# Reading an antibody interface with a bacterial plasmid stabilization system protein

The target, a bacterial plasmid stabilization system protein or one domain of it: MKYEFHPAALQEYAEAVEFFAQKDRHQDFIDIIESSIFRVISAPERWPVVQGEIRRYLTPKFSYAILYRVFSDRVVIAAVMSCRRDPNYWQDRLES

The starting antibody Fv: VH: QITLKESGPTLVKPTQTLTLTCTVSGFSLTDYEVHWIRQPPGKALEWLGVITEKGKTTYNAAFMSRLTITKDNSKNQVVLTMNNMDPVDTATYYCARIRVYVADDEYWGQGTLVTVSS VL: DIQMTQSPSSLSASVGDRVTITCKASQDISSMLAWYQQKPGKAPKLLIYDADYRATGVPDRFSGSGYGTDFTFTISSLQPEDIATYFCQQSLNPPWTFGQGTKLEIK

This is the structural model for those sequences.
Amino acid sequence: MKYEFHPAALQEYAEAVEFFAQKDRHQDFIDIIESSIFRVISAPERWPVVQGEIRRYLTPKFSYAILYRVFSDRVVIAAVMSCRRDPNYWQDRLES
Amino acid sequence: QITLKESGPTLVKPTQTLTLTCTVSGFSLTDYEVHWIRQPPGKALEWLGVITEKGKTTYNAAFMSRLTITKDNSKNQVVLTMNNMDPVDTATYYCARIRVYVADDEYWGQGTLVTVSS
Amino acid sequence: DIQMTQSPSSLSASVGDRVTITCKASQDISSMLAWYQQKPGKAPKLLIYDADYRATGVPDRFSGSGYGTDFTFTISSLQPEDIATYFCQQSLNPPWTFGQGTKLEIK
């Protein structure tokens, strides 16, 4: 299945990569996020709905979550979220 | 230099409303969320709630019936209001910036002890 | 709410000793656990996040491990300045909950 990022989700992913680059862990972080996205798009309806039509995939490392919505033809990544954040900050991203 | 400082009354009578102000410096409230956490004497920390950079709030369900968090971005202030105070609400109250993915460290205020007694 | 059960509640050790503190979550929290140090009259200081990742500037003698429900915090060689209360915090879901703490004393 195809996927795309909401612009704000892509920006926060890039910011997280910059943070982990300072710790020399950015490649491991990228590998975890990209493998997590692959798992999501391989079985988009496998992971729990947390609000409305938004689903949450918990990454196996880094205390991150992938928030996404499934459309008929694609998955849209709504957030690449640090789990230390308020879990509701992204709610208006897919409702324009 | 990033700082947060809690201010408000140190003594409150039961049933009264507590209002605490967190004044921030060195960062913009339009860019970061601010959390409120309290610690009763000798006890564990309790997370109260958060206000995001866009002004959305999430509260701990145990407190949400009497807790309000607001902010004024232009004054660099985040305000905690807690109604119907009880002696069990005696605690040190902290505000904190804990946005991990853009910073190495968390920034906590020094805390303010609020005593609730007759 | 996710409950965090920490042990021991207090601990005495000598300078140079290896110190171990444990934390148990009431449900699977993956690696989403932090460890804090709090000295008397001060705000907590983050030492470890994501179960085993040291925050910037935290000395190598502090380490964490665990996954799922059982987590361990270790000081490999206790120093005099390590006198504090230590506690864990889950970072999976709000309300973000904390352990009761372990008061560490030097003998």

The site takes in two target loops, Thr59 to Ser63 and Cys83 to Asn88, along with nearby strand and helix residues. Antibody residues are marked heavy or light, and numbering runs sequentially along each chain, without a standard antibody scheme. Every structure and every judgment of binding here is a computed prediction, not a measurement.

Each candidate adds one mutation to the incumbent, the best design so far, and the mutation is carried forward only if the candidate ranks higher.

## CDR-L3, CDR-H2 and CDR-L1

The starting antibody cannot be placed reliably on the target, so light Pro94 in CDR-L3 has no known partners. Would light Pro94Tyr make a stronger or a weaker binder? Weaker, the prediction says. The placement stays uncertain, so contacts cannot explain the result, although proline may help the loop keep its shape.

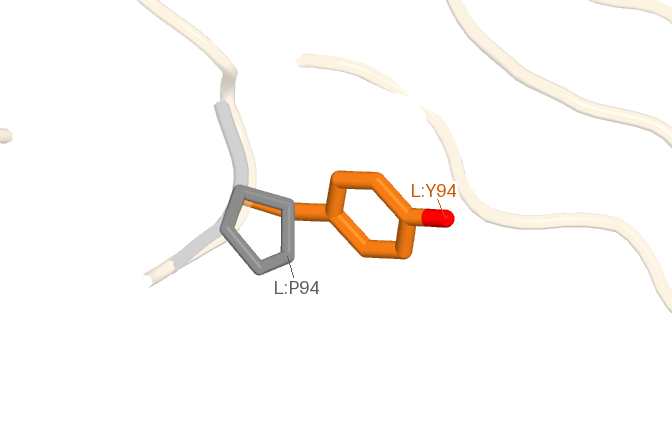
Light Pro94Tyr is shown with the old binder laid onto the new pose, the old side chain gray and the new one orange; target residues, blue in other close-ups, are too distant to appear. Throughout, dashed lines are the polar contacts of just the one model drawn; a bond that most other predictions lack is treated as absent in the text.

Heavy Thr58 in CDR-H2 likewise has no contacts to read. What is the verdict on heavy Thr58Gly? Detrimental to predicted binding, so the starting design remains the incumbent. This candidate also lacks a dependable pose. Glycine removes a hydroxyl and loosens the backbone, and either change could matter.

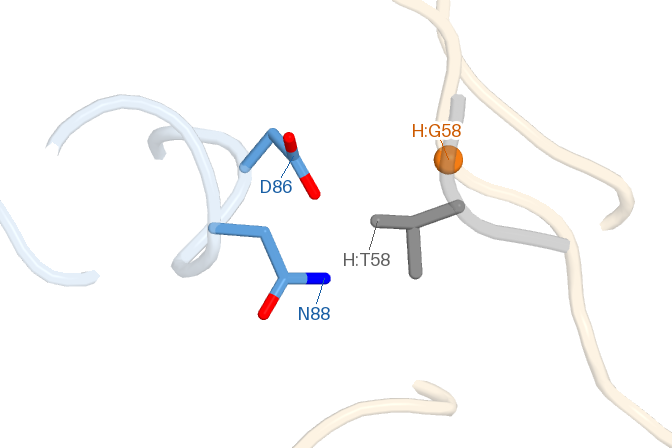
Heavy Thr58Gly is shown with target Asp86 and Asn88.

Light Met32 in CDR-L1 is long and flexible, and its partners are also unknown. With light Met32Val, would the antibody hold the target more firmly? Yes, it is predicted to, and this candidate becomes the incumbent. A confident pose emerges, with the valine resting against target Ser63 and Cys83. A compact side chain probably fits between the two target loops more easily than methionine does.

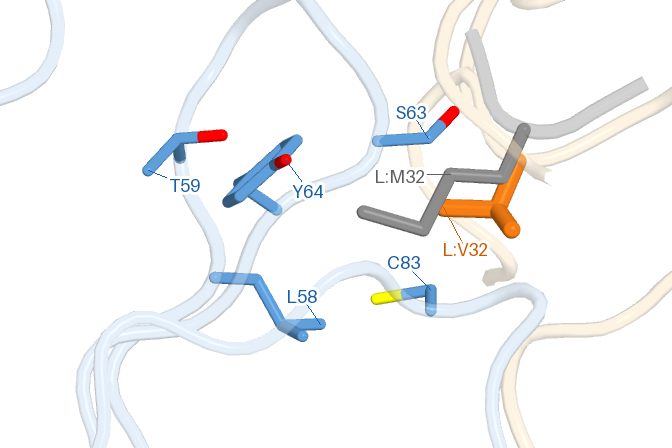
Light Met32Val is shown with target Leu58, Thr59, Ser63, Tyr64 and Cys83.

## The target's arginine pair and a neighboring helix

Heavy Glu33 in CDR-H1 lies against target Arg85 and Asp86, forming a salt bridge with the first and a hydrogen bond to the backbone of the second. True or false: heavy Glu33Arg would favor binding? False; predicted binding falls sharply, and the pose becomes unreliable. The likely cause is that a longer, positive side chain now faces target Arg85, turning attraction into repulsion.

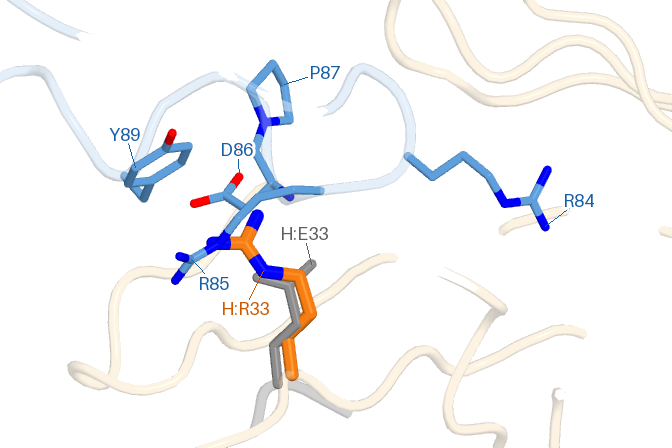
Heavy Glu33Arg, laid onto the earlier design's pose, is shown with target Arg84, Arg85, Asp86, Pro87 and Tyr89.

Light Gln89 in CDR-L3 hydrogen-bonds to target Arg84. Would light Gln89Asp be a stronger or a weaker candidate? Neither; it is modelled as about equivalent, and glutamine stays. The aspartate makes a salt bridge with target Arg84, while the backbone of heavy Tyr101 gains a hydrogen bond to target Tyr64. The cost of drawing a charge out of water may cancel these gains.

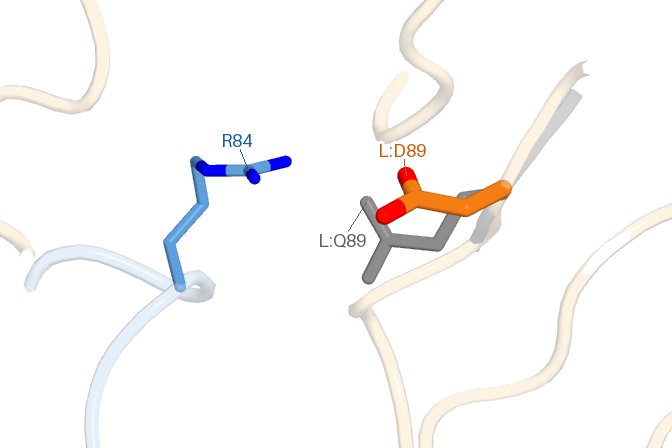
Light Gln89Asp is shown with target Arg84.

Heavy Tyr101 in CDR-H3 leans on a target helix at Ala16 and Phe19. How does heavy Tyr101Arg fare? It is neutral in the prediction and is not kept. Arginine still touches target Phe19, lies against target Glu15 in a salt bridge, and bonds through its backbone to target Tyr64. Charge pairing seems to make up for the lost aromatic ring.

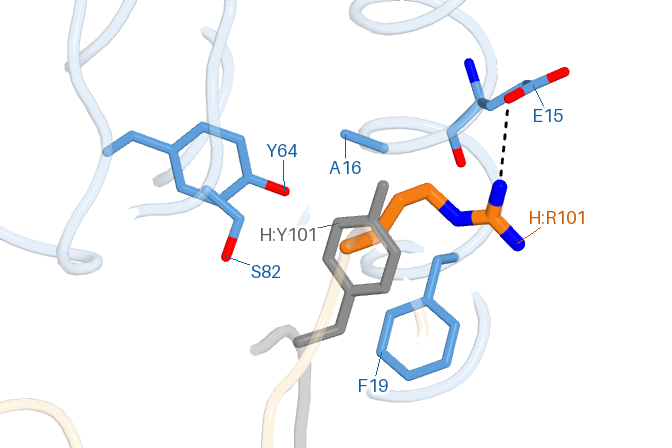
Heavy Tyr101Arg is shown with target Glu15, Ala16, Phe19, Tyr64 and Ser82, the old binder laid onto the new pose.

## The second CDR of each chain

Light Asp50 in CDR-L2 touches target Phe62 and hydrogen-bonds to the backbone of target Phe62 and Ser63, as well as to that serine's side chain. Would light Asp50Ala tighten the antibody's hold? No, the expected hold is far looser, and no trustworthy pose remains. A methyl group cannot accept hydrogen bonds, so this target loop probably loses its anchor.

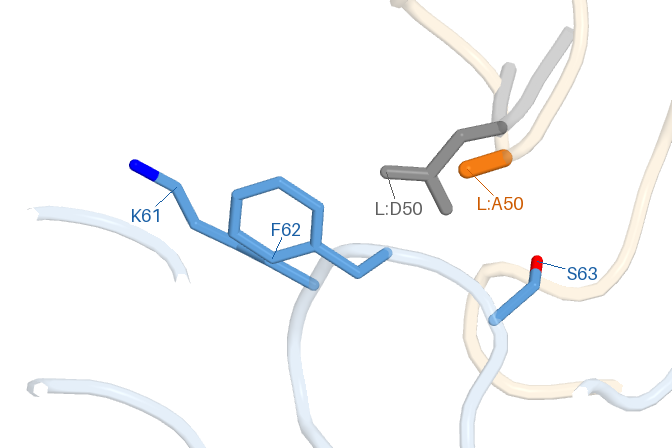
Light Asp50Ala is shown with target Lys61, Phe62 and Ser63.

Heavy Thr52 in CDR-H2 rests against target Asp86. Is it true that heavy Thr52Asn would favor binding? True, by the prediction, and it joins light Met32Val in the incumbent. Asparagine keeps the contact and adds a hydrogen bond to target Asp86. Its amide reaches a little farther than threonine's hydroxyl, which plausibly brings a donor within range of the carboxylate.

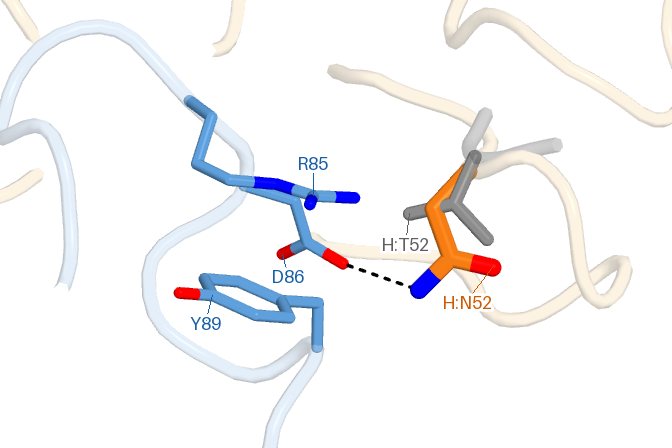
Heavy Thr52Asn is shown with target Arg85, Asp86 and Tyr89.

Heavy Asn52 now both touches and hydrogen-bonds to target Asp86. Would heavy Asn52Met bind more strongly or more weakly? Much more weakly, as computed, so asparagine stays. Methionine spreads across target Asp86, Asn88 and Tyr89, but the hydrogen bond disappears and heavy Glu33 no longer presses against target Asp86. Elsewhere, heavy Lys56 meets target Gln91, and light Asp50 gains contact and a salt bridge with target Lys61. These additions apparently cannot pay for setting a long, nonpolar side chain against a charged group.

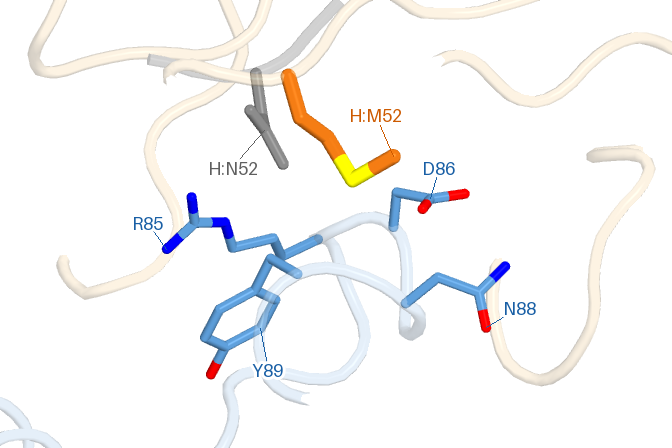
Heavy Asn52Met is shown with target Arg85, Asp86, Asn88 and Tyr89.

In the incumbent, light Asp50 sits against target Phe62 and Ser63 with its hydrogen bonds intact. What is the verdict on light Asp50Gly? Severely detrimental to modelled binding, and the antibody can no longer be placed with confidence. Glycine fares as alanine does, which points to the missing carboxylate as the shared cause.

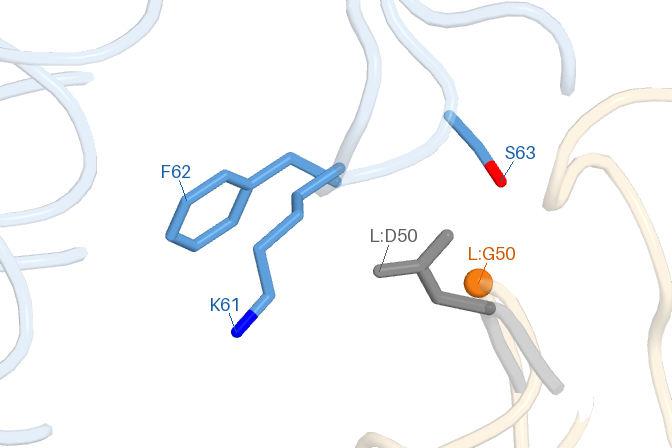
Light Asp50Gly is shown with target Lys61, Phe62 and Ser63.

## Along the two target loops

Heavy Val100 in CDR-H3 lies against target Arg85. With heavy Val100Trp, would the grip be firmer? No, it is predicted to be about as firm as before, and valine is retained. Tryptophan meets the same arginine and finds no new partner, suggesting that there is room for bulk here but little use for it.

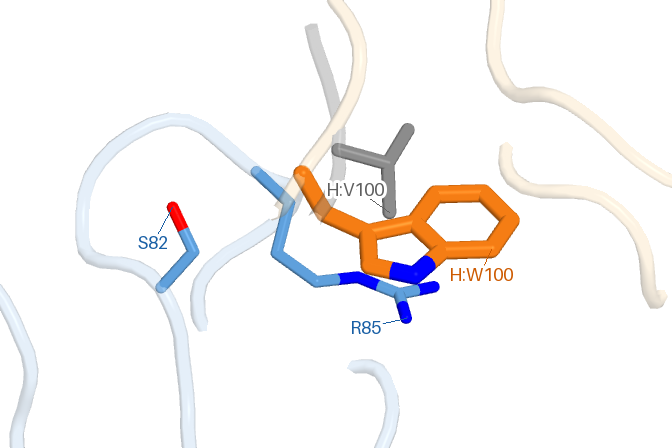
Heavy Val100Trp is shown with target Ser82 and Arg85.

Light Val32 touches target Ser63 in the incumbent. True or false: light Val32Ser would favor binding? False; computed binding is essentially unchanged, and valine stays. The serine hydrogen-bonds to target Ser63. Light Tyr67 and light Trp96 gain bonds to the target backbone at Pro60 and Cys83 respectively, while light Ser91 loses its bond to the target Cys83 backbone and the light Leu92 backbone loses one to target Arg56. Since valine and serine do similarly well, small size probably matters more here than polarity.

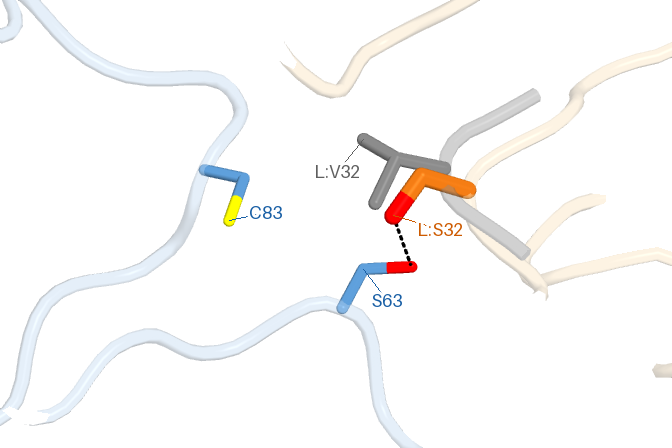
Light Val32Ser is shown with target Ser63 and Cys83.

With a pose to inspect, heavy Thr58 can now be seen hydrogen-bonding to target Asp86 and Asn88 and resting on target Pro87. Would heavy Thr58Ile be a stronger or a weaker candidate? Far weaker, in the prediction, with no reliable pose. Isoleucine branches like threonine but is larger and has no hydroxyl. Together with the earlier glycine result, this suggests that the hydroxyl is what the position needs.

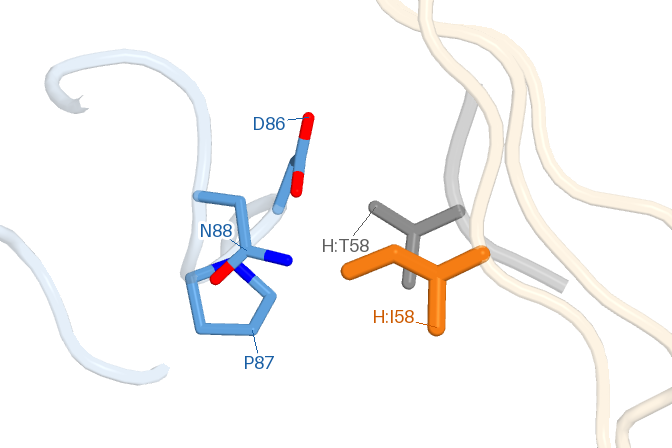
Heavy Thr58Ile is shown with target Asp86, Pro87 and Asn88.

## The third CDR of each chain

Heavy Arg99 in CDR-H3 only grazes target Arg85. What is the verdict on heavy Arg99Asp? Beneficial to predicted binding, and the mutation enters the incumbent. The backbone of the aspartate hydrogen-bonds to target Arg84, and light Asp50 comes into contact with target Lys61. The new side chain forms no salt bridge with the target, so the gain may reflect a more welcoming charge near the two target arginines.

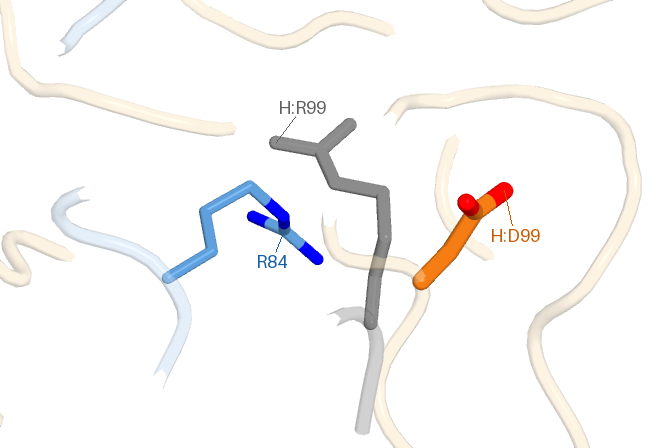
Heavy Arg99Asp is shown with target Arg84.

Light Asn93 in CDR-L3 hydrogen-bonds to target Arg56. Would light Asn93Trp hold the target more firmly? No, the modelled hold is much the same, and asparagine remains. Tryptophan lies against target Arg56, seemingly trading a hydrogen bond for packing of similar worth. Meanwhile, heavy Lys54 replaces heavy Lys56 in a salt bridge with target Asp92, and light Asp50 loses contact with target Lys61.

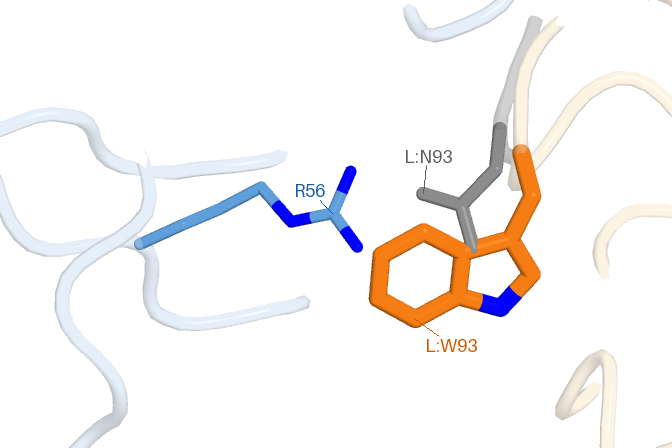
Light Asn93Trp is shown with target Arg56.

Light Ser91, also in CDR-L3, hydrogen-bonds to the backbone of target Cys83. True or false: light Ser91Arg would favor binding? False; it is expected to disfavor binding heavily, and the pose becomes uncertain. Arginine is probably too large for this spot, and it would bring positive charge close to target Arg84.

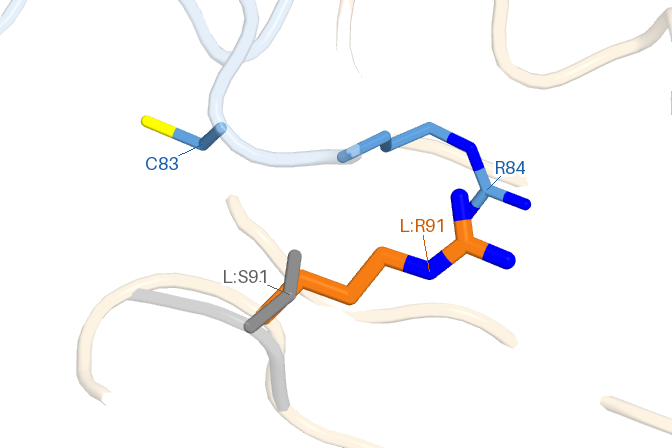
Light Ser91Arg, laid onto the earlier design's pose, is shown with target Cys83 and Arg84.

## The whole interface

The best design of the series carries light Met32Val, heavy Thr52Asn and heavy Arg99Asp. It ranks far above the start in predicted binding, and its interface is modelled with confidence.

Its sequence: VH: QITLKESGPTLVKPTQTLTLTCTVSGFSLTDYEVHWIRQPPGKALEWLGVINEKGKTTYNAAFMSRLTITKDNSKNQVVLTMNNMDPVDTATYYCARIDVYVADDEYWGQGTLVTVSS VL: DIQMTQSPSSLSASVGDRVTITCKASQDISSVLAWYQQKPGKAPKLLIYDADYRATGVPDRFSGSGYGTDFTFTISSLQPEDIATYFCQQSLNPPWTFGQGTKLEIK

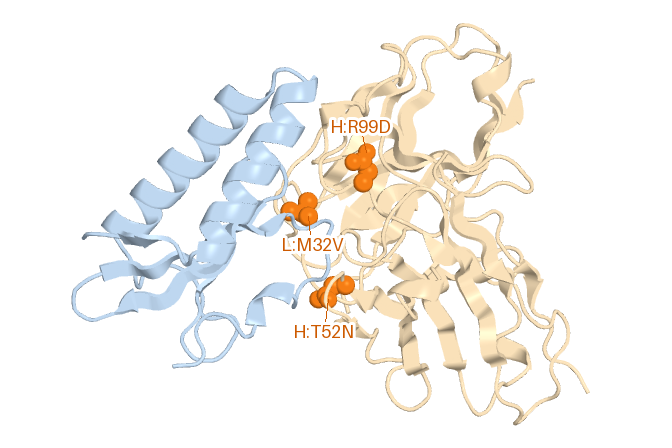
The final complex is shown with the target pale blue, the antibody pale orange and the side chains that differ from the start as orange spheres.

What, then, does this target want? The predictions favor an acidic surface facing target Arg84 and Arg85. Heavy Glu33 and heavy Glu53 pair with target Arg85, heavy Glu106 pairs with target Arg84, and heavy Asp99 sits nearby, although only heavy positions 33 and 99 are tested by mutation. They also favor short, well-placed polar groups: asparagine at heavy 52 and threonine at heavy 58 for target Asp86, serine at light 91 for the target Cys83 backbone, and aspartate at light 50 for target Phe62 and Ser63. Light 32 does well with a small side chain, polar or not.

Heavy 100, heavy 101, light 89 and light 93 each tolerate the one alternative tried, without predicted gain. The changes to avoid, by these predictions, are placing arginine near the target's arginine pair, putting long side chains at light 32 or heavy 52, and stripping the hydrogen-bonding groups from light 50, heavy 52 or heavy 58.